# A nanobody against a helical face of GrpE

An asparagine sits near the middle of this site, a small polar side chain on a helical surface where methionine, isoleucine and leucines alternate with glutamates. The target was the nucleotide exchange factor GrpE from Nitrososphaeria, possibly a single domain of it, and the binder was a 126-residue nanobody. All structures and binding outcomes here were predicted by computer, and none was measured.

Target sequence: MTYEDLIHDSITFFENAQKRTMEKIEQTERESTKLQLNKELEAFEHLKGYWNQEKLRLELNKKYSSS

Starting nanobody: QVQLVESGGGLVQAGDSLRLSCAASGRSFSSYEMGWFRQALGKEREFVAVIRGLTGSTYYTDSVKGRFTISRDNAKNTVYLQMNSLKPEDTAVYYCARSRPIYSLSPRSPSSYDYWGQGTQVTVSS

A model of the two together, with the target as the first chain:
Amino acid sequence: MTYEDLIHDSITFFENAQKRTMEKIEQTERESTKLQLNKELEAFEHLKGYWNQEKLRLELNKKYSSS
Amino acid sequence: QVQLVESGGGLVQAGDSLRLSCAASGRSFSSYEMGWFRQALGKEREFVAVIRGLTGSTYYTDSVKGRFTISRDNAKNTVYLQMNSLKPEDTAVYYCARSRPIYSLSPRSPSSYDYWGQGTQVTVSS
Repeated sequence: MTYEDLIHDSITFFENAQKRTMEKIEQTERESTKLQLNKELEAFEHLKGYWNQEKLRLELNKKYSSS
Repeated sequence: QVQLVESGGGLVQAGDSLRLSCAASGRSFSSYEMGWFRQALGKEREFVAVIRGLTGSTYYTDSVKGRFTISRDNAKNTVYLQMNSLKPEDTAVYYCARSRPIYSLSPRSPSSYDYWGQGTQVTVSS
């Protein structure tokens, strides 16, 4: 397992959590529950944001690395 | 910070097609809802289409359903509006927008959107 694999798996984990949460929002009628689920989506977005920054950092390192 | 830049507008004849593009800057594009609105001269800005972030679900105003298709390319941070069978009443400035929350509760309302493009003019002559 490479660090790039860890980045990919982490992003995928949070994307899947967001997908399930959005499906719950679409199935729920109560507005207060939809608002809480939307807060969970934002929390997952924040956590995913760390790994997106790591992905970008590695992509930039590859671009500017000399052999 | 998010910047949105629309392109692809122009002058066409009734029955023609156009494809609008909206290039987004910033991170986390793929999770947010992207919408198209339009404003005809002397009228209020109106909802045209929205595409949800993670599910890809799409919704359209009734007058464009079956003629317009919203899509997104997350690798290019771009959202598209394919407009077929254009009519003179489609004449407007078209705006791209990105939602404030990841799941908007009122996706037809401009108040659900925090970031807006500058607009691109679409003019359909008879």

Numbering is sequential along each chain, with no antibody scheme applied. Initially, the nanobody's CDR3 lay across the target's Asn38, with Ile102, Tyr103 and Leu105 making its main contacts. Leu54 and Thr55 of CDR2 covered the target's Met22, while CDR1 reached its Glu45, Lys48 and Gln53. Each round altered the best design so far, called the reference, and was judged against it.

## 1. p.Pro101Arg

With p.Pro101Arg in CDR3, predicted binding was essentially unchanged. The proline had only grazed the target's Asn38 and Glu42. Arginine might have paired with that glutamate, but the variant could not be placed reliably, so there was no evidence of a salt bridge. The reference stayed.

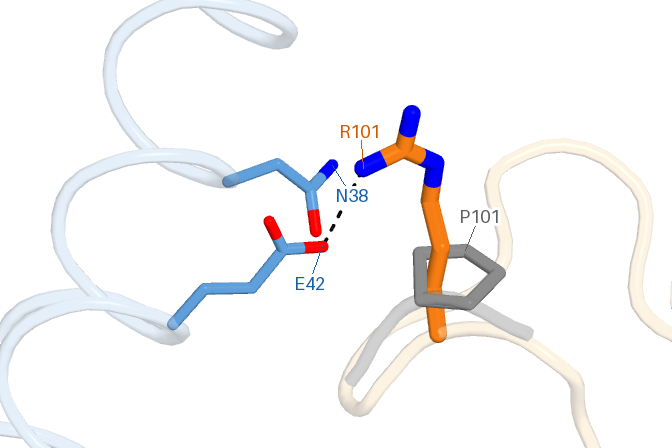
Position 101 in p.Pro101Arg, with the old side chain in gray, the new one in orange and the target's Asn38 and Glu42 in blue. In every panel, a dashed line is a polar contact in that particular model; a bond that most other predictions lack is treated as absent in the text.

## 2. p.Tyr103Phe

The CDR3 substitution p.Tyr103Phe ranked about level with the reference and was not kept. The tyrosine had rested against the target's Met22, Ile25 and Glu26, its backbone hydrogen-bonded to Asn38. The variant's pose was uncertain, but the tie suggested that the hydroxyl contributed little in this design.

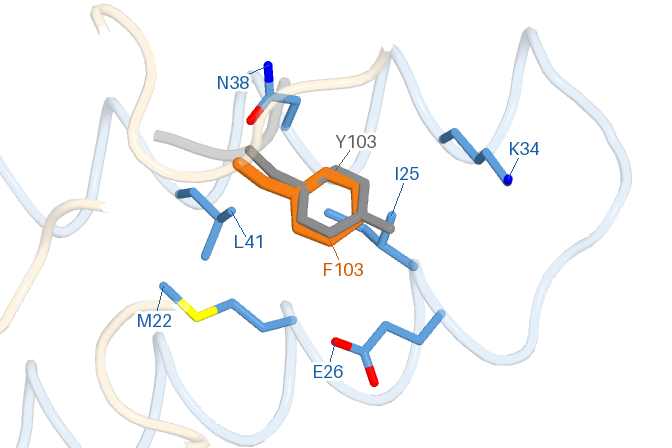
The p.Tyr103Phe site with target residues Met22, Ile25, Glu26, Lys34, Asn38 and Leu41.

## 3. p.Ser57Pro

In CDR2, p.Ser57Pro was predicted to diminish binding and was dropped. The serine had no persistent contact with GrpE and the variant had no dependable pose, so contacts did not explain the loss. Proline restricts the backbone and may have disturbed the loop.

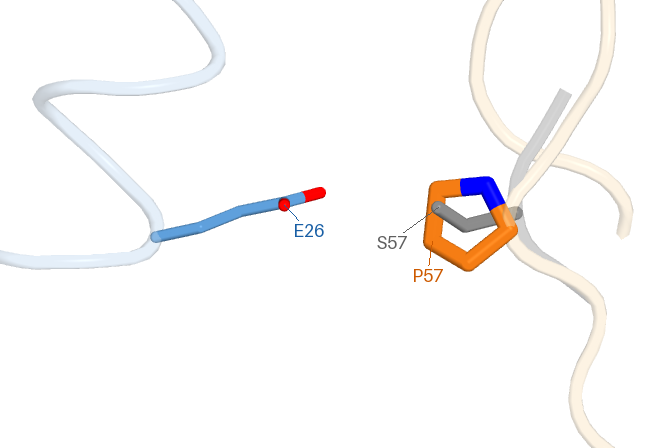
The p.Ser57Pro variant laid onto the earlier pose, with the target's Glu26.

## 4. p.Leu54Tyr, p.Ile102Ala and p.Leu105Pro

Computed binding went down when p.Leu54Tyr, p.Ile102Ala and p.Leu105Pro were combined, and the set was discarded. Leu54 had lain against the target's Gln18 and Met22, Ile102 against Leu41, Glu42 and Glu45, and Leu105 against Lys34 and Leu35. Much of the hydrophobic footprint thus changed at once. No trustworthy pose emerged, and no single substitution could be blamed.

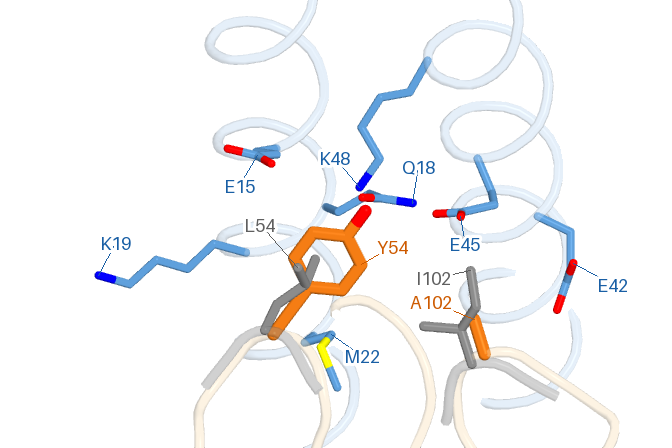
The p.Leu54Tyr and p.Ile102Ala sites laid onto the earlier pose, with target residues including Gln18, Met22, Glu42 and Glu45.

## 5. p.Tyr103Leu

The p.Tyr103Leu variant ranked worse, leaving tyrosine in place. Its position on the target was unresolved. Since phenylalanine had been tolerated, the likely reading was that a shorter, branched side chain covered the target's Met22, Ile25 and Glu26 less well than a flat ring.

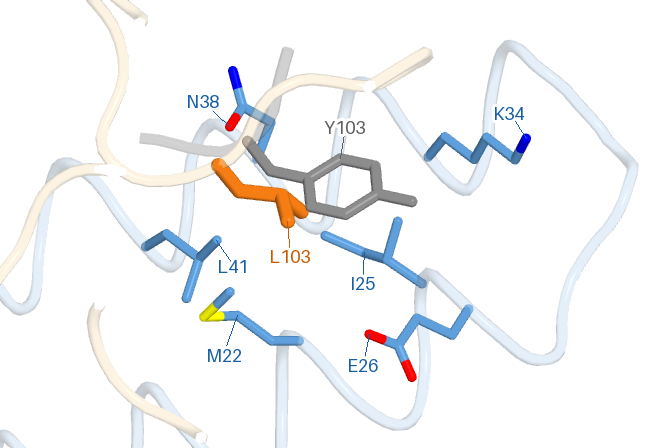
The p.Tyr103Leu site among target residues including Met22, Ile25, Glu26 and Asn38.

## 6. p.Tyr59His

Introducing p.Tyr59His in CDR2 made no appreciable difference to predicted affinity. The tyrosine had no lasting contact with GrpE, which fitted the indifference, although the variant's pose was unreliable. The starting design remained the reference.

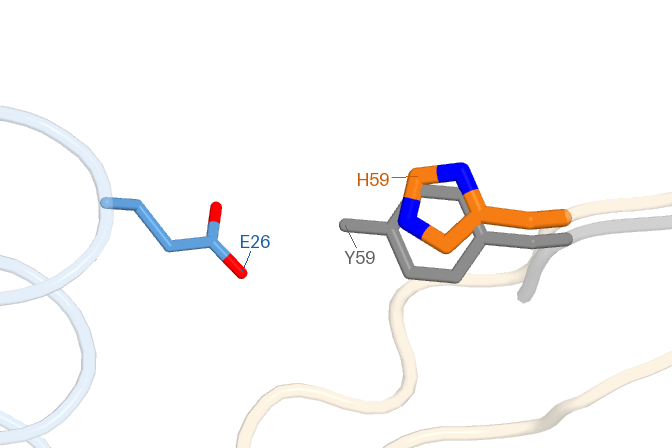
The p.Tyr59His site with the target's Glu26.

## 7. p.Pro101Leu, p.Ile102Leu and p.Asp114Ala

Together, p.Pro101Leu, p.Ile102Leu and p.Asp114Ala in CDR3 were predicted to boost binding greatly, and all were carried into a new reference. Leu101 packed against the target's Asn38, which proline had merely brushed. Leu102 kept the isoleucine's packing on Leu41, Glu42 and Glu45 but not its backbone hydrogen bond to Glu42. Position 114 made no steady contact before or after.

Elsewhere, the nanobody's Tyr103 gained a hydrogen bond to the target's Glu26, Leu54 reached Leu41, and Ser31 settled against Glu45. CDR1 gave up the packing of Arg27 on the target's Gln53 and the hydrogen bonds from Ser28 to Glu45 and Ser31 to Lys48. A closer central fit, or less negative charge near an acidic target, may have helped, but the contributions could not be separated.

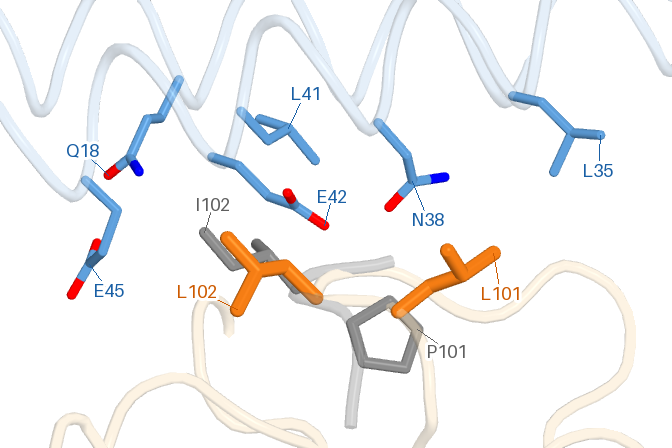
The p.Ile102Leu and p.Pro101Leu sites with target residues including Leu35, Asn38, Leu41, Glu42 and Glu45.

## 8. p.Leu101Phe

With p.Leu101Phe, the modelled interface deteriorated, and leucine was retained. The ring kept the contact with the target's Asn38 and added Leu35, so lost contacts were not the explanation. Perhaps a bulky, rigid side chain sat less comfortably against the helix.

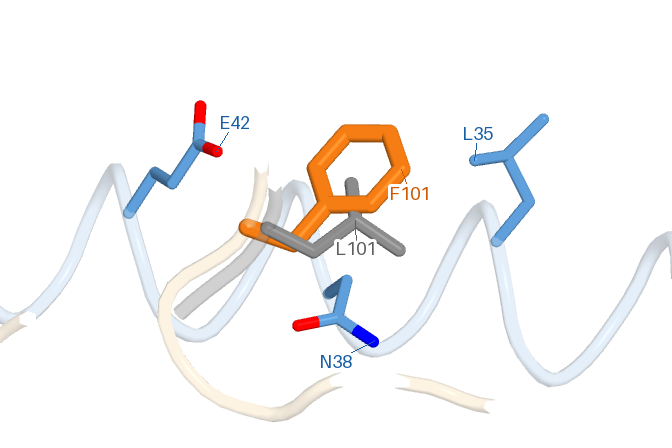
The p.Leu101Phe site with the target's Leu35, Asn38 and Glu42.

## 9. p.Ser31Gly

Computed binding held roughly steady after p.Ser31Gly in CDR1, and the reference stood. Serine had both packed against and hydrogen-bonded to the target's Glu45, whereas glycine hardly reached it. The nanobody's Ser30 took over the hydrogen bond, which may have compensated. Its Leu101 also picked up the target's Leu35, while Leu102 left Glu45.

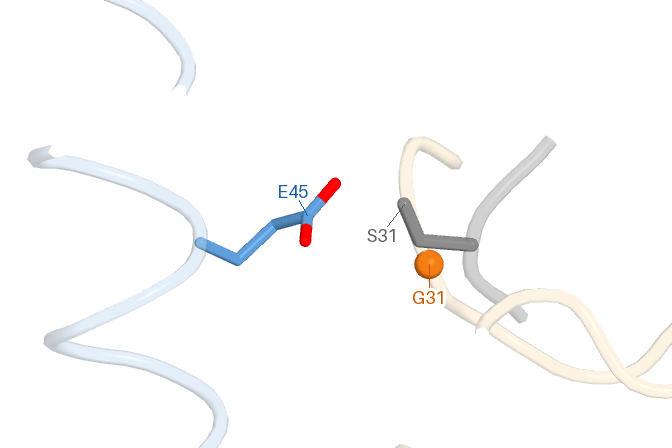
The p.Ser31Gly site with the target's Glu45.

## 10. p.Leu105Pro

Made alone, p.Leu105Pro gave a higher predicted affinity and joined the reference. Proline packed against the target's Lys34, as leucine had. The nanobody's Leu101 gained the target's Leu35, and Leu102 lost Glu45, but the same exchange had brought no benefit in round 9. Proline may instead have steadied CDR3 in a suitable shape. Its presence in round 4 showed how a combination can hide a useful substitution.

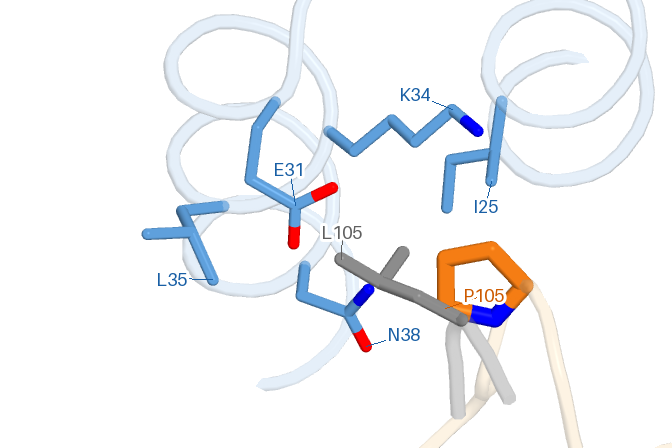
The p.Leu105Pro site with the target's Ile25, Glu31, Lys34, Leu35 and Asn38.

## 11. p.Tyr103Met

Predicted affinity was much lower with p.Tyr103Met, which was rejected. Methionine still touched the target's Met22, Ile25 and Glu26 and kept the backbone bond to Asn38, but the hydrogen bond to Glu26 disappeared. The nanobody's Ser31 also lost its packing on the target's Glu45, and Leu101 its packing on Leu35. Given the earlier results with phenylalanine and leucine, the missing ring probably mattered as well as the hydroxyl.

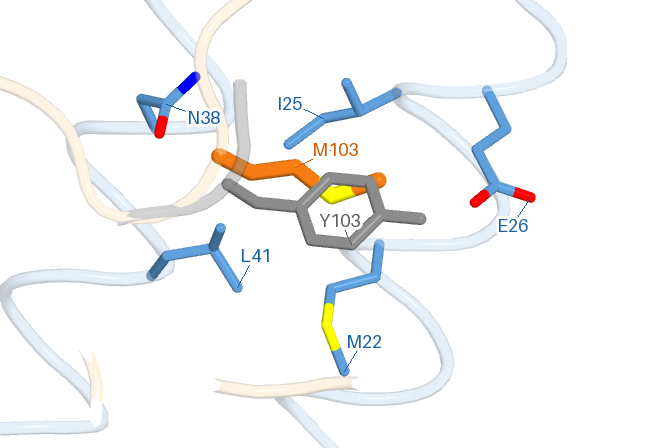
The p.Tyr103Met site with the target's Met22, Ile25, Glu26, Asn38 and Leu41.

## 12. p.Tyr32Asn

The modelled interface improved with p.Tyr32Asn in CDR1, and this variant became the reference. Tyrosine had only skimmed the target's Glu42, and asparagine made no consistent contact, so the contacts left the gain unexplained. Removing a large ring might have given the neighbouring loops room to settle.

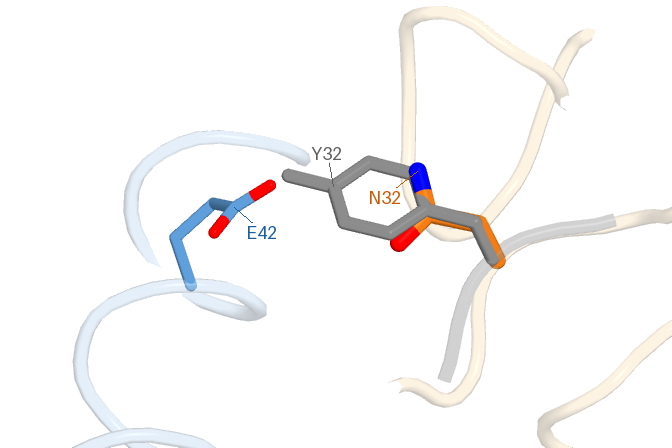
The p.Tyr32Asn site with the target's Glu42.

## 13. p.Ser31Glu, p.Leu54Phe and p.Leu101Arg

The combination of p.Ser31Glu, p.Leu54Phe and p.Leu101Arg ranked far worse and was set aside. Glu31 in the nanobody lost the serine's hydrogen bond to the target's Glu45, plausibly through charge repulsion. Arg101 gave up packing on Leu35 and Asn38, only grazing Asn38 and Glu42. Phe54 added Gln18 and Lys19 to the leucine's partners, Met22 and Leu41.

The whole pose shifted. The nanobody's Thr55 gained the target's Glu23 and Glu26, hydrogen-bonding to the latter, while Tyr103 lost Glu26 and Leu102 lost a backbone bond it had by then formed to Asn38. New CDR2 contacts apparently could not offset the disruption to CDR3, though no one substitution was isolated as the cause.

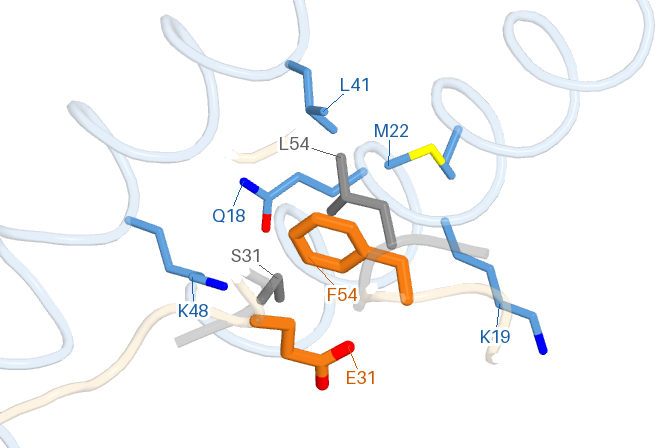
The p.Leu54Phe and p.Ser31Glu sites, with the old binder laid onto the new pose and the target's Gln18, Lys19, Met22, Leu41 and Lys48.

## 14. p.Leu101Tyr, p.Leu102Phe and p.Tyr103His

Computed binding fell sharply with p.Leu101Tyr, p.Leu102Phe and p.Tyr103His, and none was kept. The original residues had spanned the site from the target's Met22 to Glu45, with the backbones of Leu102 and Tyr103 bonded to Asn38. No reliable pose was found. Larger rings may have crowded the helix, or histidine may have been too short to replace tyrosine.

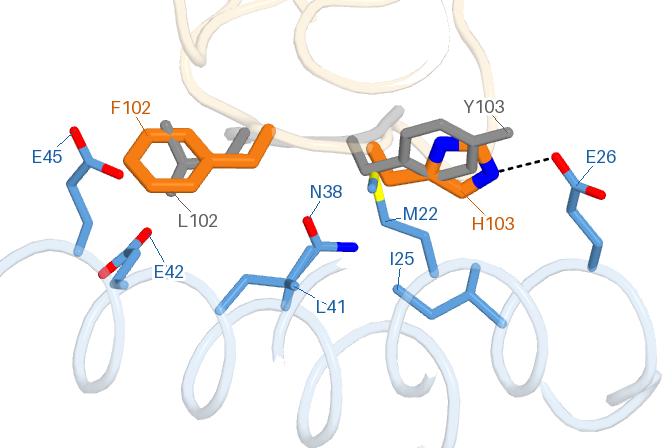
The p.Tyr103His and p.Leu102Phe sites with the target's Met22, Ile25, Glu26, Asn38, Leu41, Glu42 and Glu45.

## 15. p.Leu54Thr

On its own, p.Leu54Thr was predicted to diminish binding severely, so leucine stayed. It had bridged the target's Met22 and Leu41, whereas the shorter, more polar threonine reached only Met22. Covering both hydrophobic residues therefore appeared to be important.

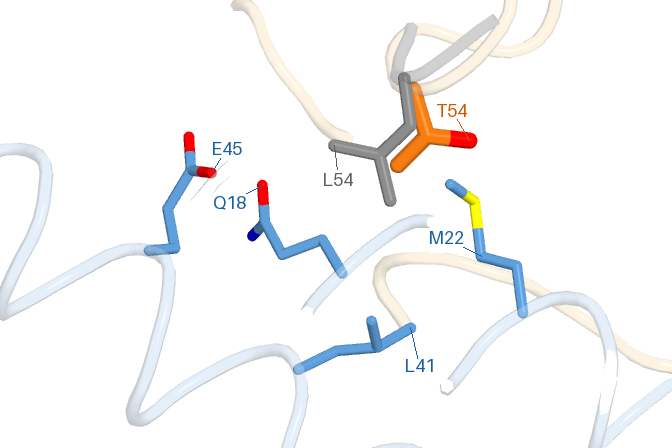
The p.Leu54Thr site with the target's Gln18, Met22, Leu41 and Glu45.

## 16. p.Ser31Asn, p.Tyr103Phe and p.Pro105Tyr

With p.Ser31Asn, p.Tyr103Phe and p.Pro105Tyr, the modelled interface deteriorated markedly, and the reference was unchanged. Asn31 kept the hydrogen bond to the target's Glu45 and added packing there. Phe103 gained Leu41 but could not hydrogen-bond to Glu26. Tyr105 extended from Lys34 to the target's Ile25 and Glu31 and bonded to the backbone of Leu35, while the nanobody's Leu101 lost Leu35.

A broader footprint was evidently not enough. Losing the proline or the hydroxyl of Tyr103 may have been costly, since that hydroxyl now had a partner it had lacked in round 2, but neither was isolated here.

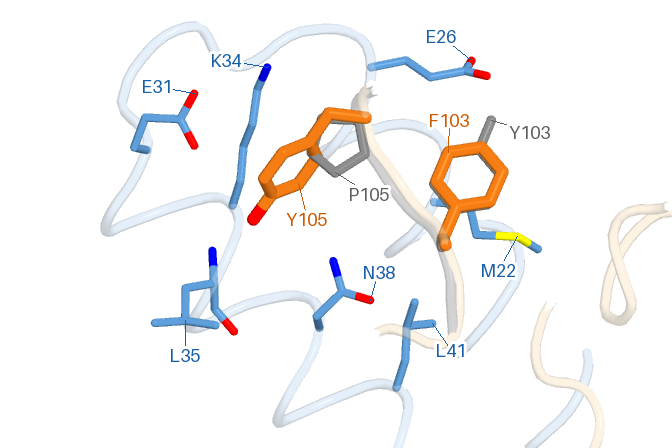
The p.Tyr103Phe and p.Pro105Tyr sites with target residues including Met22, Glu26, Glu31, Lys34, Leu35 and Leu41.

## 17. p.Ser31Gly, p.Leu54Phe and p.Leu101Trp

Combining p.Ser31Gly, p.Leu54Phe and p.Leu101Trp left predicted affinity far lower, and the variant was discarded without a credible pose. The replaced residues had engaged the target's Glu45, its Met22 and Leu41, and its Leu35 and Asn38, respectively. Glycine had been tolerated in an earlier reference, so suspicion fell on the rings, especially as phenylalanine at position 101 had already ranked worse.

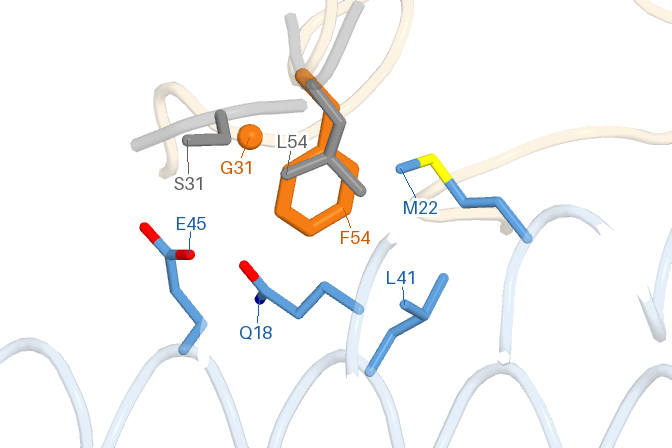
The p.Leu54Phe and p.Ser31Gly sites with the target's Gln18, Met22, Leu41 and Glu45.

## The resulting design and the target's preferences

The best design was the reference from round 12, carrying p.Tyr32Asn, p.Pro101Leu, p.Ile102Leu, p.Leu105Pro and p.Asp114Ala. It ranked far better than the start, with a moderately confident predicted interface.

Final nanobody: QVQLVESGGGLVQAGDSLRLSCAASGRSFSSNEMGWFRQALGKEREFVAVIRGLTGSTYYTDSVKGRFTISRDNAKNTVYLQMNSLKPEDTAVYYCARSRLLYSPSPRSPSSYAYWGQGTQVTVSS

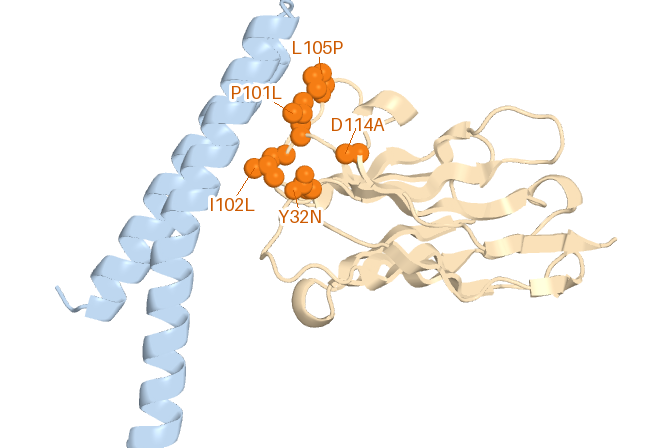
The final complex, with the target in pale blue, the nanobody in pale orange and the side chains that differ from the start as orange spheres.

The predictions favored a compact, largely hydrophobic CDR3 around the target's Asn38, which hydrogen-bonded to the backbones of nanobody residues 102 and 103. Tyrosine suited position 103, with its ring against the target's Met22 and Ile25 and a hydrogen bond to Glu26. Leucine suited position 101, over Leu35 and Asn38, and position 102, over Leu41, Glu42 and Glu45, although these leucines were only introduced together. Proline was preferred at 105, beside the target's Lys34.

Outside CDR3, the predictions favored leucine at 54 to bridge the target's Met22 and Leu41, with Thr55 alongside on Met22. Serine at 31 supplied a dispensable hydrogen bond to the target's Glu45, and asparagine outranked tyrosine at 32. On the computed evidence, the things to avoid were a non-aromatic residue at 103, a short polar one at 54, a bulky ring at 101 and proline at 57. Rings at 54 or 102 and an acid at 31 were also suspect, though they were tried only in combinations.